Side-chain changes in a minibinder against the Lj965 prophage protein

The target was the Lj965 prophage protein from Eubacteriales, or possibly one domain of it. Its site comprised several strands, rich in charged and polar side chains, and the neighbouring loops. All structures and binding effects described here were computed, not measured.

Target sequence: MTNLEFENLLQMKKVFVKDNVSLPSRGEAGIFDLKSKTTNDKFYLDVDRRGRIEFSKFKIQNRFAGNKLPLVRIDIDSAPHMNPDGSKTSRNHIHIFKEMENDTGNLPWAYSLEDFEPINFNRDCINFMEIFSGFCEYCNIIMNNIQGVI

Starting binder sequence: MKYLSKEEVEELLEKLRKIYEEIKNSPDLDEEKKVYKLRQKLASEIVKYIKKLDDNVVYDFNFKIQNEAEDAESIEEILKIYVDFVKKILQ

Predicted complex (target, then binder):
């Protein structure tokens, strides 16, 4: 996948396929089917809240169904990531597709979420629903049919 | 498809072993860089074999197994995580 193909996939407006979507509660995980509004392309949204030691730990990932590879993933309260250039992120980071010679299938480039301006959230207080909403906005995922969670 | 053939698993495990030995014996890499490179190279090989399989298998690898490997502290631990996964998808 090229950087141009990634940008096109990221910008596609995506909607949940199911009419009634319940996001995972703390301790749970789920995979949700998405479809493009304008093409026949399909996507997945992965949510994992199964952090046992770190109760605030969660991951949110968007994958393209065509090649089953991740496009973007947010990791909260996770081990710092080392990038290919040797730099390290904070424990709250976002992995973003970048075209590379060797495809690992797991997004080798990540950025500290605190410094990642394209996602709006309260930087003073990490909250699952805020991060999830900001992630959806970044990936152009429309939060249709999601049942209210408090 | 939920599984790889016996021939595919054997071929993949041999490739993982060769990559492991190459990284382990690399004189110019410190331990942290060995961990990073091994994780990346093994994942790349496994993806080539599993991308034709059912979405649940690919999800387990990309989201569960690779994330477990990111928390690993040694190249031995990384190899074990990935080898165990490959053995589970044997038909």
């Amino acid at each position: 996948m090229t950087n141009l193909e990634f940008e096109n996939l990221l910008q596609m407006k995506k909607v949940f396929v199911k009419d009634n979507v319940s996001l995972p509660s703390r301790g749970e995980a789920g995979i949700f089917d998405l479809k493009s509004k304008t093409t026949n392309d399909k996507f997945y949204l992965d949510v994992d809240r199964r952090g046992r030691i770190e109760f605030s730990k969660f991951k949110i990932q968007n994958r393209f169904a065509g090649n089953k590879l991740p496009l973007v993933r947010i990791d909260i309260d996770s081990a710092p990531h080392m990038n290919p250039d040797g730099s390290k992120t904070s424990r709250n980071h976002i992995h973003i597709f970048k075209e590379m010679e060797n495809d690992t299938g797991n997004l080798p480039w990540a950025y500290s979420l605190e410094d990642f301006e394209p996602i709006n959230f309260n930087r003073d207080c990490i909250n699952f629903m805020e991060i999830f909403s900001g992630f959806c906005e970044y990936c152009n995922i429309i939060m249709n049919n999601i049942q209210g969670v408090i | 498809m939920k599984y790889l053939s016996k021939e595919e698993v054997e071929e993949l495990l041999e490739k993982l072993r060769k990559i492991y030995e190459e990284i382990k014996n690399s004189p110019d890499l410190d331990e942290e860089k060995k961990v990073y490179k091994l994780r990346q190279k093994l994942a790349s090989e496994i993806v080539k074999y599993i991308k034709k399989l059912d979405d649940n298998v690919v999800y387990d690898f990309n989201f569960k197994i690779q994330n477990e490997a990111e928390d690993a502290e040694s190249i031995e631990e990384i190899l074990k995580i990935y080898v165990d996964f490959v053995k589970k998808i044997l038909q």

The 91-residue binder met the target through helices 2 and 3. Initially, binder Tyr36 and Val47 lay against the target's loops, Tyr59 and Phe63 covered its strands, and Asp55 and Glu70 sat among its charged residues. Each variant was made from, and compared with, the best design so far, called the template.

Variant 1. Ile50→Arg + Lys51→Met changed two helix 2 residues that had no steady target contact. The pair was predicted to improve binding and became the template. The binder shifted, with Arg50 hydrogen-bonding to the backbone of target Asn67 and lying against target Lys68 and Leu69. Met51 rested on target Asn67 and Lys68. Both long side chains probably added useful contact, and removing a positive charge near target Lys68 may have helped.

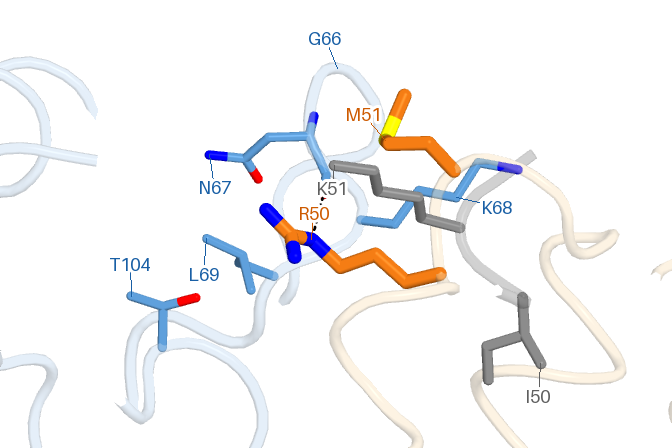
Ile50→Arg + Lys51→Met near target Asn67, Lys68 and Leu69, with old side chains gray, new ones orange and target residues blue. Throughout, dashed lines are the polar contacts of just the one model drawn; only those that persist from model to model count as bonds in the text.

Variant 2. Gln66→Tyr + Asn67→Ile replaced two polar helix 3 residues. Binder Gln66 had grazed target Asn106, and binder Asn67 had hydrogen-bonded to target Asp48. Once both changes were introduced, the predicted interaction weakened sharply, and no reliable pose emerged. Isoleucine cannot form that side-chain bond, and tyrosine may have been too bulky, but their effects were not separable.

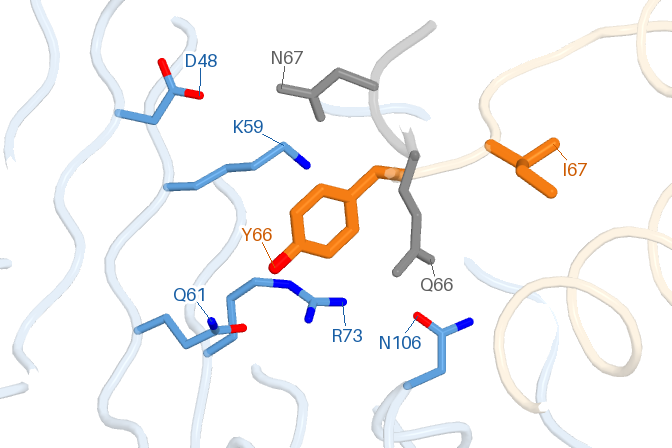
Gln66→Tyr + Asn67→Ile laid onto the template's pose, near target Asp48, Lys59 and Asn106.

Variant 3. Ala43→Ile + Phe63→Ser altered a helix 2 alanine that skimmed target Asn106 and a helix 3 ring that covered target Asp46, Asp48, Lys59, Gln61 and Arg73. When introduced into the binder, the changes impaired modelled binding. Ile43 packed against target Asn106, but Ser63 only brushed the target's Asp48 and Arg50. Serine was probably too short to serve this patch.

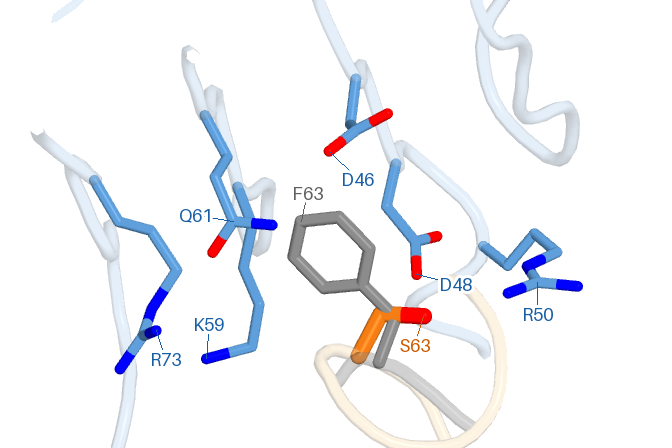
Phe63→Ser near target Asp46, Asp48, Gln61 and Arg73.

Variant 4. Arg50→Ile + Met51→Ala removed the helix 2 side chains that engaged target Asn67, Lys68 and Leu69. The pair was predicted to weaken binding greatly, and the binder could not be placed with confidence. The shorter replacements presumably lacked the reach, and isoleucine could not supply arginine's hydrogen bond.

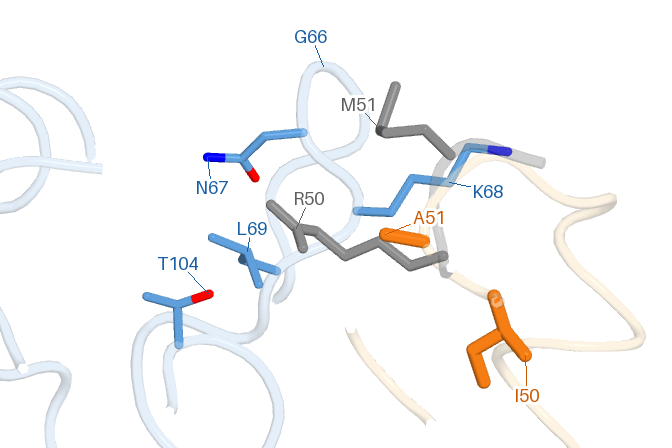
Arg50→Ile + Met51→Ala laid onto the template's pose, near target Asn67, Lys68 and Leu69.

Variant 5. Asp55→Trp + Glu70→Trp replaced two helix 3 acids. Asp55 had hydrogen-bonded to target Tyr44 and formed a salt bridge with target Lys68. Glu70 had paired with target Lys57 and Lys59, although it lay near the like-charged target Asp75. With both tryptophans present, the computed interaction weakened severely and yielded no dependable pose. Large neutral rings were probably poor substitutes for carboxylates facing lysines.

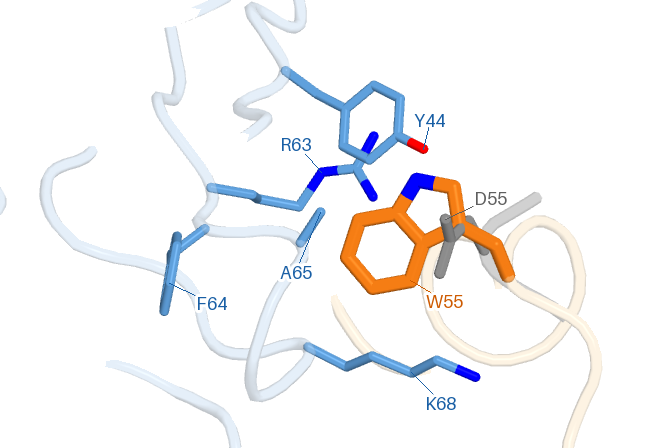
Asp55→Trp near target Tyr44, Arg63 and Lys68.

Variant 6. Ser44→Arg + Met51→Gln changed a helix 2 serine without a steady partner and the methionine resting on target Asn67 and Lys68. In the model, the changes strongly impaired binding, leaving the pose unresolved. Arginine may have crowded the target loop around Asp103, or the more polar glutamine may have packed less well than methionine.

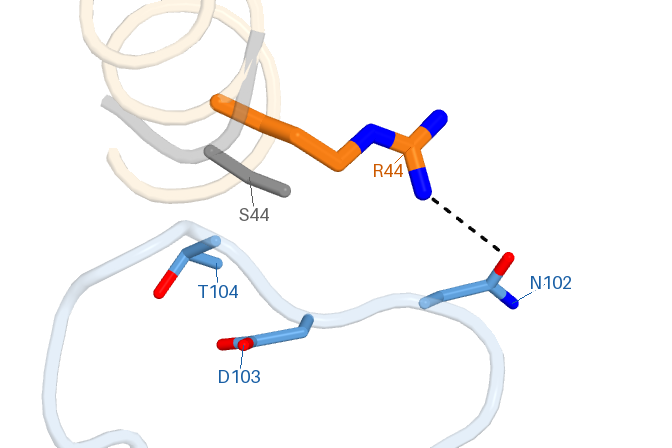
Ser44→Arg near target Asn102, Asp103 and Thr104.

Variant 7. Phe63→Gln + Gln66→Met exchanged the helix 3 ring covering target Asp46, Asp48, Lys59, Gln61 and Arg73, and the glutamine grazing target Asn106. The pair improved predicted binding and became the template. Met66 packed against target Asn106, while Gln63 made only light contact with target Gln61, Arg73 and Asn106. In a shifted pose, binder Gln40 reached target Thr104, binder Ser44 hydrogen-bonded to the backbone of target Asp103, and binder Val58 met target Lys68. The gain may have come from this reseating, with a flexible amide suiting the polar strands.

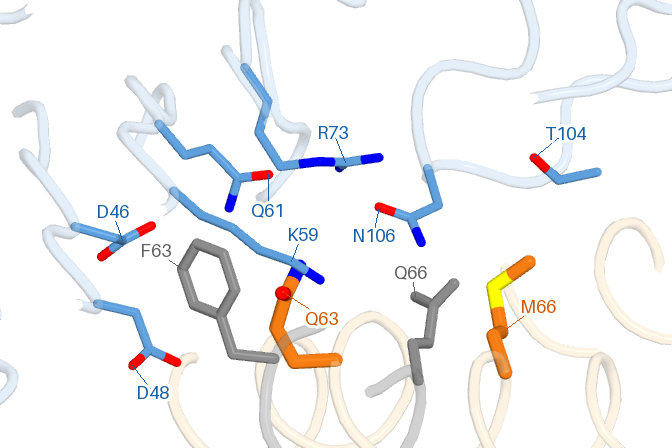
Phe63→Gln + Gln66→Met near target Gln61, Arg73 and Asn106.

Variant 8. Lys33→Glu + Asn56→Glu placed acids in helices 2 and 3, at positions with no lasting target contact. Once they were introduced, the modelled interaction weakened. Glu33 lay against target Met82, and Glu56 found no partner. The binder moved, losing the contacts of its Gln40 and Val47 with target Thr104 and the bond from its Ser44 to target Asp103. New contacts around target Pro80 and Asn106 apparently did not compensate.

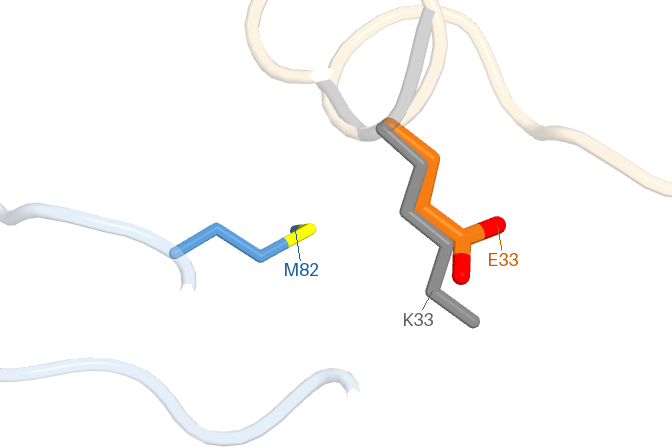
Lys33→Glu near target Met82, with the old binder laid onto the new pose.

Variant 9. Val47→Ala + Asp71→Glu trimmed a helix 2 residue touching target Thr104 and lengthened a helix 3 acid without a steady partner. The changes improved computed binding and were carried forward as the template. Ala47 still met target Thr104, and Glu71 remained unpaired. Binder Arg50 gained a salt bridge with target Asp103, and binder Asp55 packed against target Lys68. The smaller alanine may have let the loop settle closer, although it was not tested alone.

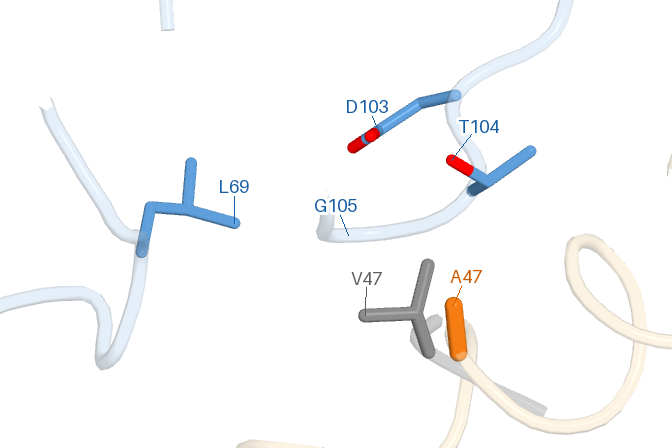
Val47→Ala near target Leu69, Asp103 and Thr104.

Variant 10. Asp60→Leu + Lys64→Asp altered two helix 3 residues, neither in regular contact with the target. The pair was predicted to weaken binding. Leu60 stayed clear of the target, whereas Asp64 formed a salt bridge with the target's Arg50 but also approached target Asp48. Binder Ala43 and Ala47 left target Thr104, and binder Ser44 lost its bond to target Asp103. Repulsion and a looser hold on that loop may have outweighed the new pairing.

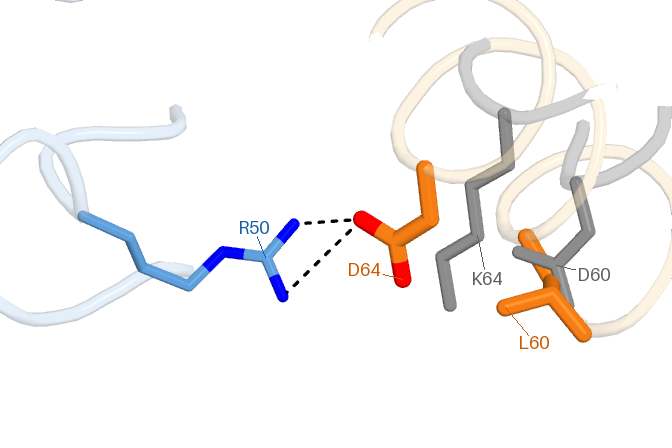
Asp60→Leu + Lys64→Asp with the target's Arg50.

Variant 11. Asp60→Leu + Gln63→Leu changed the same unengaged aspartate and the helix 3 glutamine, which by now hydrogen-bonded to target Gln61. With both leucines in place, the predicted interaction weakened. Leu60 again found no partner, and Leu63 packed against target Asp46, Gln61 and Arg73. Binder Asn62 lost its bond to the backbone of target Gly105. Covering polar groups without bonding to them may have been costly, though a cost from Leu60 could not be excluded.

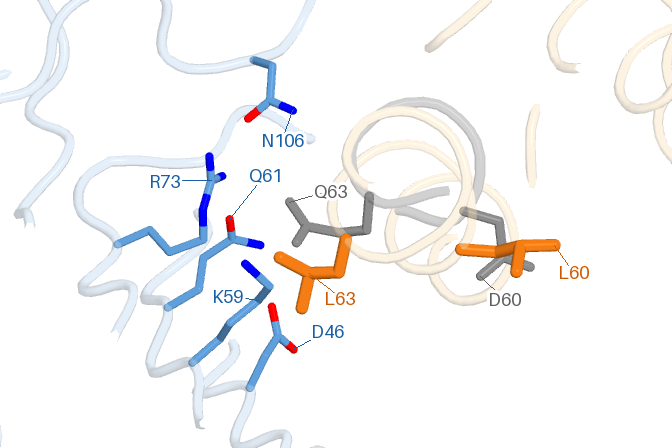
Asp60→Leu + Gln63→Leu near target Asp46, Gln61 and Arg73.

Variant 12. Lys33→Glu + Leu53→Trp changed an unengaged helix 2 lysine and a residue in the loop between helices 2 and 3, whose backbone hydrogen-bonded to target Lys68. When introduced, the changes greatly impaired modelled binding. Trp53 kept the backbone bond, and Glu33 made no steady contact. Packing was lost between binder Asp55 and target Lys68, and between binder Tyr59 and target Arg63. These modest differences did not explain so large a drop.

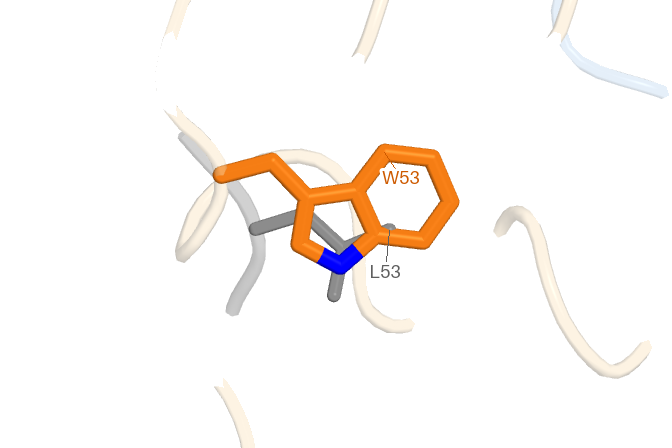
Leu53→Trp, with no target residue close enough to be drawn.

Variant 13. Arg50→His + Met51→Tyr put rings in place of the helix 2 pair that held target Asn67, Lys68 and Leu69 and, through the arginine, paired with target Asp103. The changes weakened predicted binding sharply, and no credible pose was found. Histidine, shorter and mostly neutral, probably could not sustain the salt bridge, and tyrosine may have fitted less readily than flexible methionine.

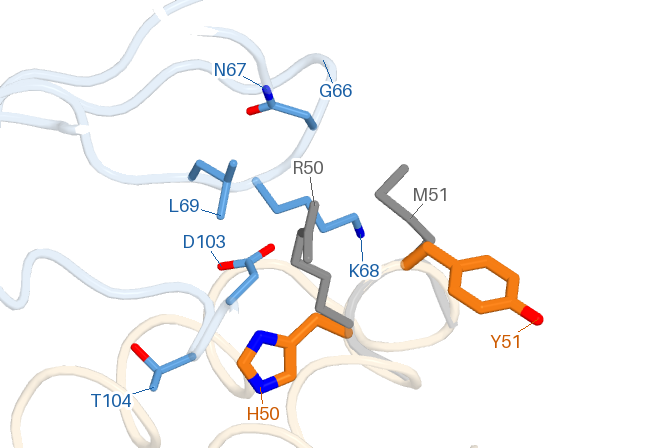
Arg50→His + Met51→Tyr laid onto the template's pose, near target Asn67, Lys68 and Asp103.

Variant 14. Met51→Ala + Gln63→Met replaced the helix 2 methionine on target Asn67 and Lys68 and the helix 3 glutamine bonded to target Gln61. Once both were introduced, the computed interaction weakened greatly. Ala51 scarcely reached target Lys68, while Met63 spread over target Asp46, Asp48, Lys59 and Gln61. The binder shifted and lost contacts with target Asp103 and Thr104. As in variant 11, added nonpolar contact at position 63 apparently did not offset the losses.

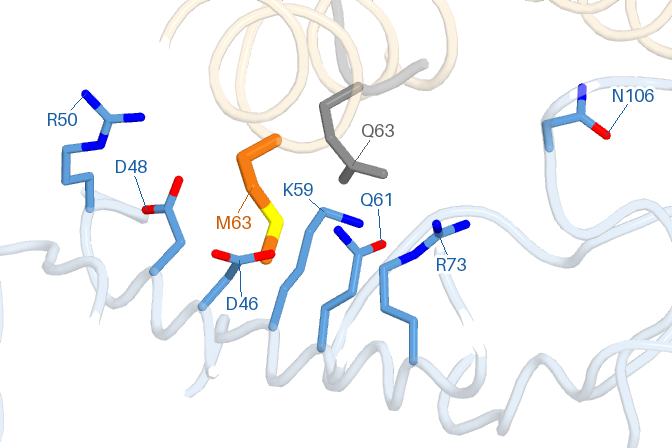
Gln63→Met near target Asp46, Asp48, Lys59 and Gln61.

Variant 15. Gln40→Tyr + Asn67→Glu changed a helix 2 residue lying on target Thr104 and a helix 3 residue just touching target Lys59. The changes had essentially no effect on predicted binding, and the template was retained. Tyr40 packed against target Met100 and Thr104, and Glu67 formed salt bridges with target Lys57 and Lys59, but binder Ala43 left target Thr104. Exposed salt bridges often contribute little because water competes for the charges, which may have applied here.

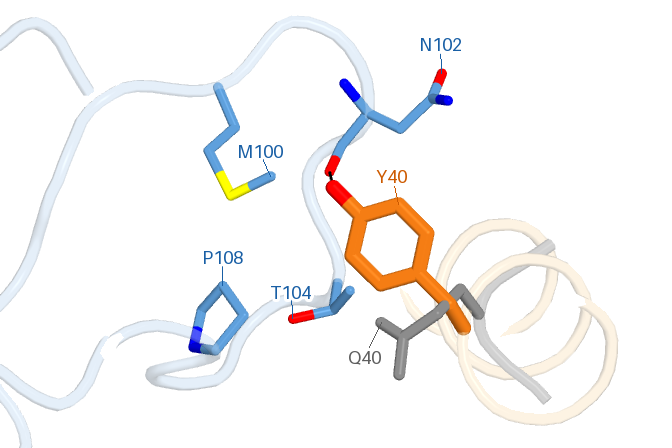
Gln40→Tyr near target Met100 and Thr104.

Variant 16. Ala47→Val + Leu53→Gly restored valine at the helix 2 position facing target Thr104 and removed the side chain of the loop residue bonded to target Lys68. The pair was predicted to weaken binding severely. Val47 touched target Thr104 and Asn106, but Gly53 lost the backbone bond. In the shifted pose, binder Ser44 and Arg50 lost their bonds to target Asp103 and Asn67, respectively. Glycine may have loosened the binder's loop while valine displaced the helix.

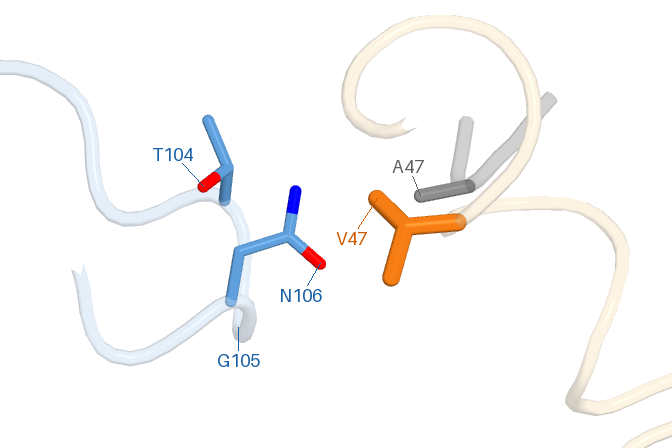
Ala47→Val near target Thr104, Gly105 and Asn106, with the old binder laid onto the new pose.

Variant 17. Ala43→Ile + Arg50→Tyr changed the helix 2 alanine on target Thr104 and the arginine linking target Asn67, Lys68, Leu69 and Asp103. With these changes, the modelled interaction weakened sharply. The pose moved, Ile43 met target Asn106 instead, and Tyr50 kept only the contact with target Leu69. Binder Asp55 also lost its bond to target Tyr44. A neutral ring apparently could not reproduce arginine's polar links, although Ile43 may have shared the cost.

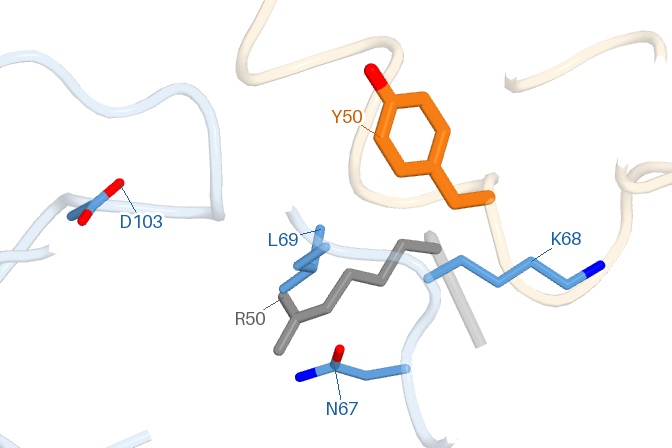
Arg50→Tyr near target Asn67, Lys68, Leu69 and Asp103.

Variant 18. Glu32→Leu + Ser44→Pro altered two helix 2 residues. Glu32 had brushed target Met82, and Ser44 had hydrogen-bonded to target Asn102 and the backbone of target Asp103. When introduced, the changes strongly impaired computed binding. Leu32 only grazed target Lys88, and Pro44 lay against target Thr104 without either bond. Binder Asn62 also lost its bonds to target Gly105 and Asn106. Proline lacks serine's hydroxyl and may have distorted the helix.

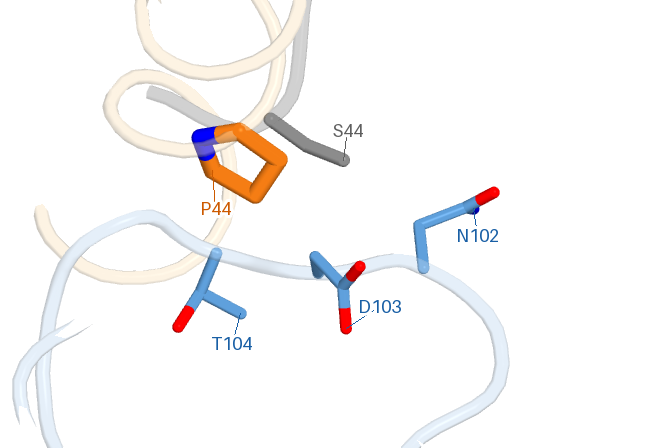
Ser44→Pro near target Asn102, Asp103 and Thr104.

The best design overall was variant 9, which carried Val47→Ala + Ile50→Arg + Lys51→Met + Phe63→Gln + Gln66→Met + Asp71→Glu. It was predicted to bind far better than the starting design, with a confidently modelled interface.

Final binder sequence: MKYLSKEEVEELLEKLRKIYEEIKNSPDLDEEKKVYKLRQKLASEIAKYRMKLDDNVVYDFNQKIMNEAEEAESIEEILKIYVDFVKKILQ

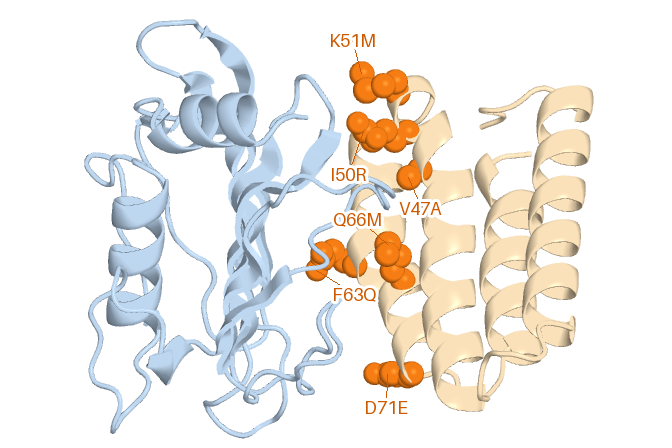
The final complex, with the target pale blue, the binder pale orange and side chains that differ from the start as orange spheres.

Because changes came in pairs, the preferences at single positions remained inferences. The predictions favored a binder that held the target's Asn67–Leu69 segment and its Asn102–Asn106 loop together. Binder position 50 suited a long, positive arginine that reached both, and position 51 a flexible, nonpolar methionine. Nearby, binder Leu53 supplied a backbone bond to target Lys68, and the acidic binder Asp55 engaged target Tyr44 and Lys68.

Against target Asn102–Thr104, the predictions favored small binder side chains: alanine at 43 and 47, and a hydrogen-bonding serine at 44. Binder Asn62 and Met66 held the end of that loop at target Asn106. Over the strands, they favored a polar glutamine at binder position 63, beside the packing of binder Tyr59, while binder Tyr36 covered target Met82 and Pro84.

The predictions disfavored variants that replaced binder Arg50 or Met51, enlarged positions 43, 44 or 47, exchanged Gln63 for a nonpolar residue, or put tryptophan at 55 and 70. Glycine and tryptophan at 53 also accompanied large predicted losses. New peripheral salt bridges brought no evident benefit, and the computed hold on the target's two central segments appeared to matter more.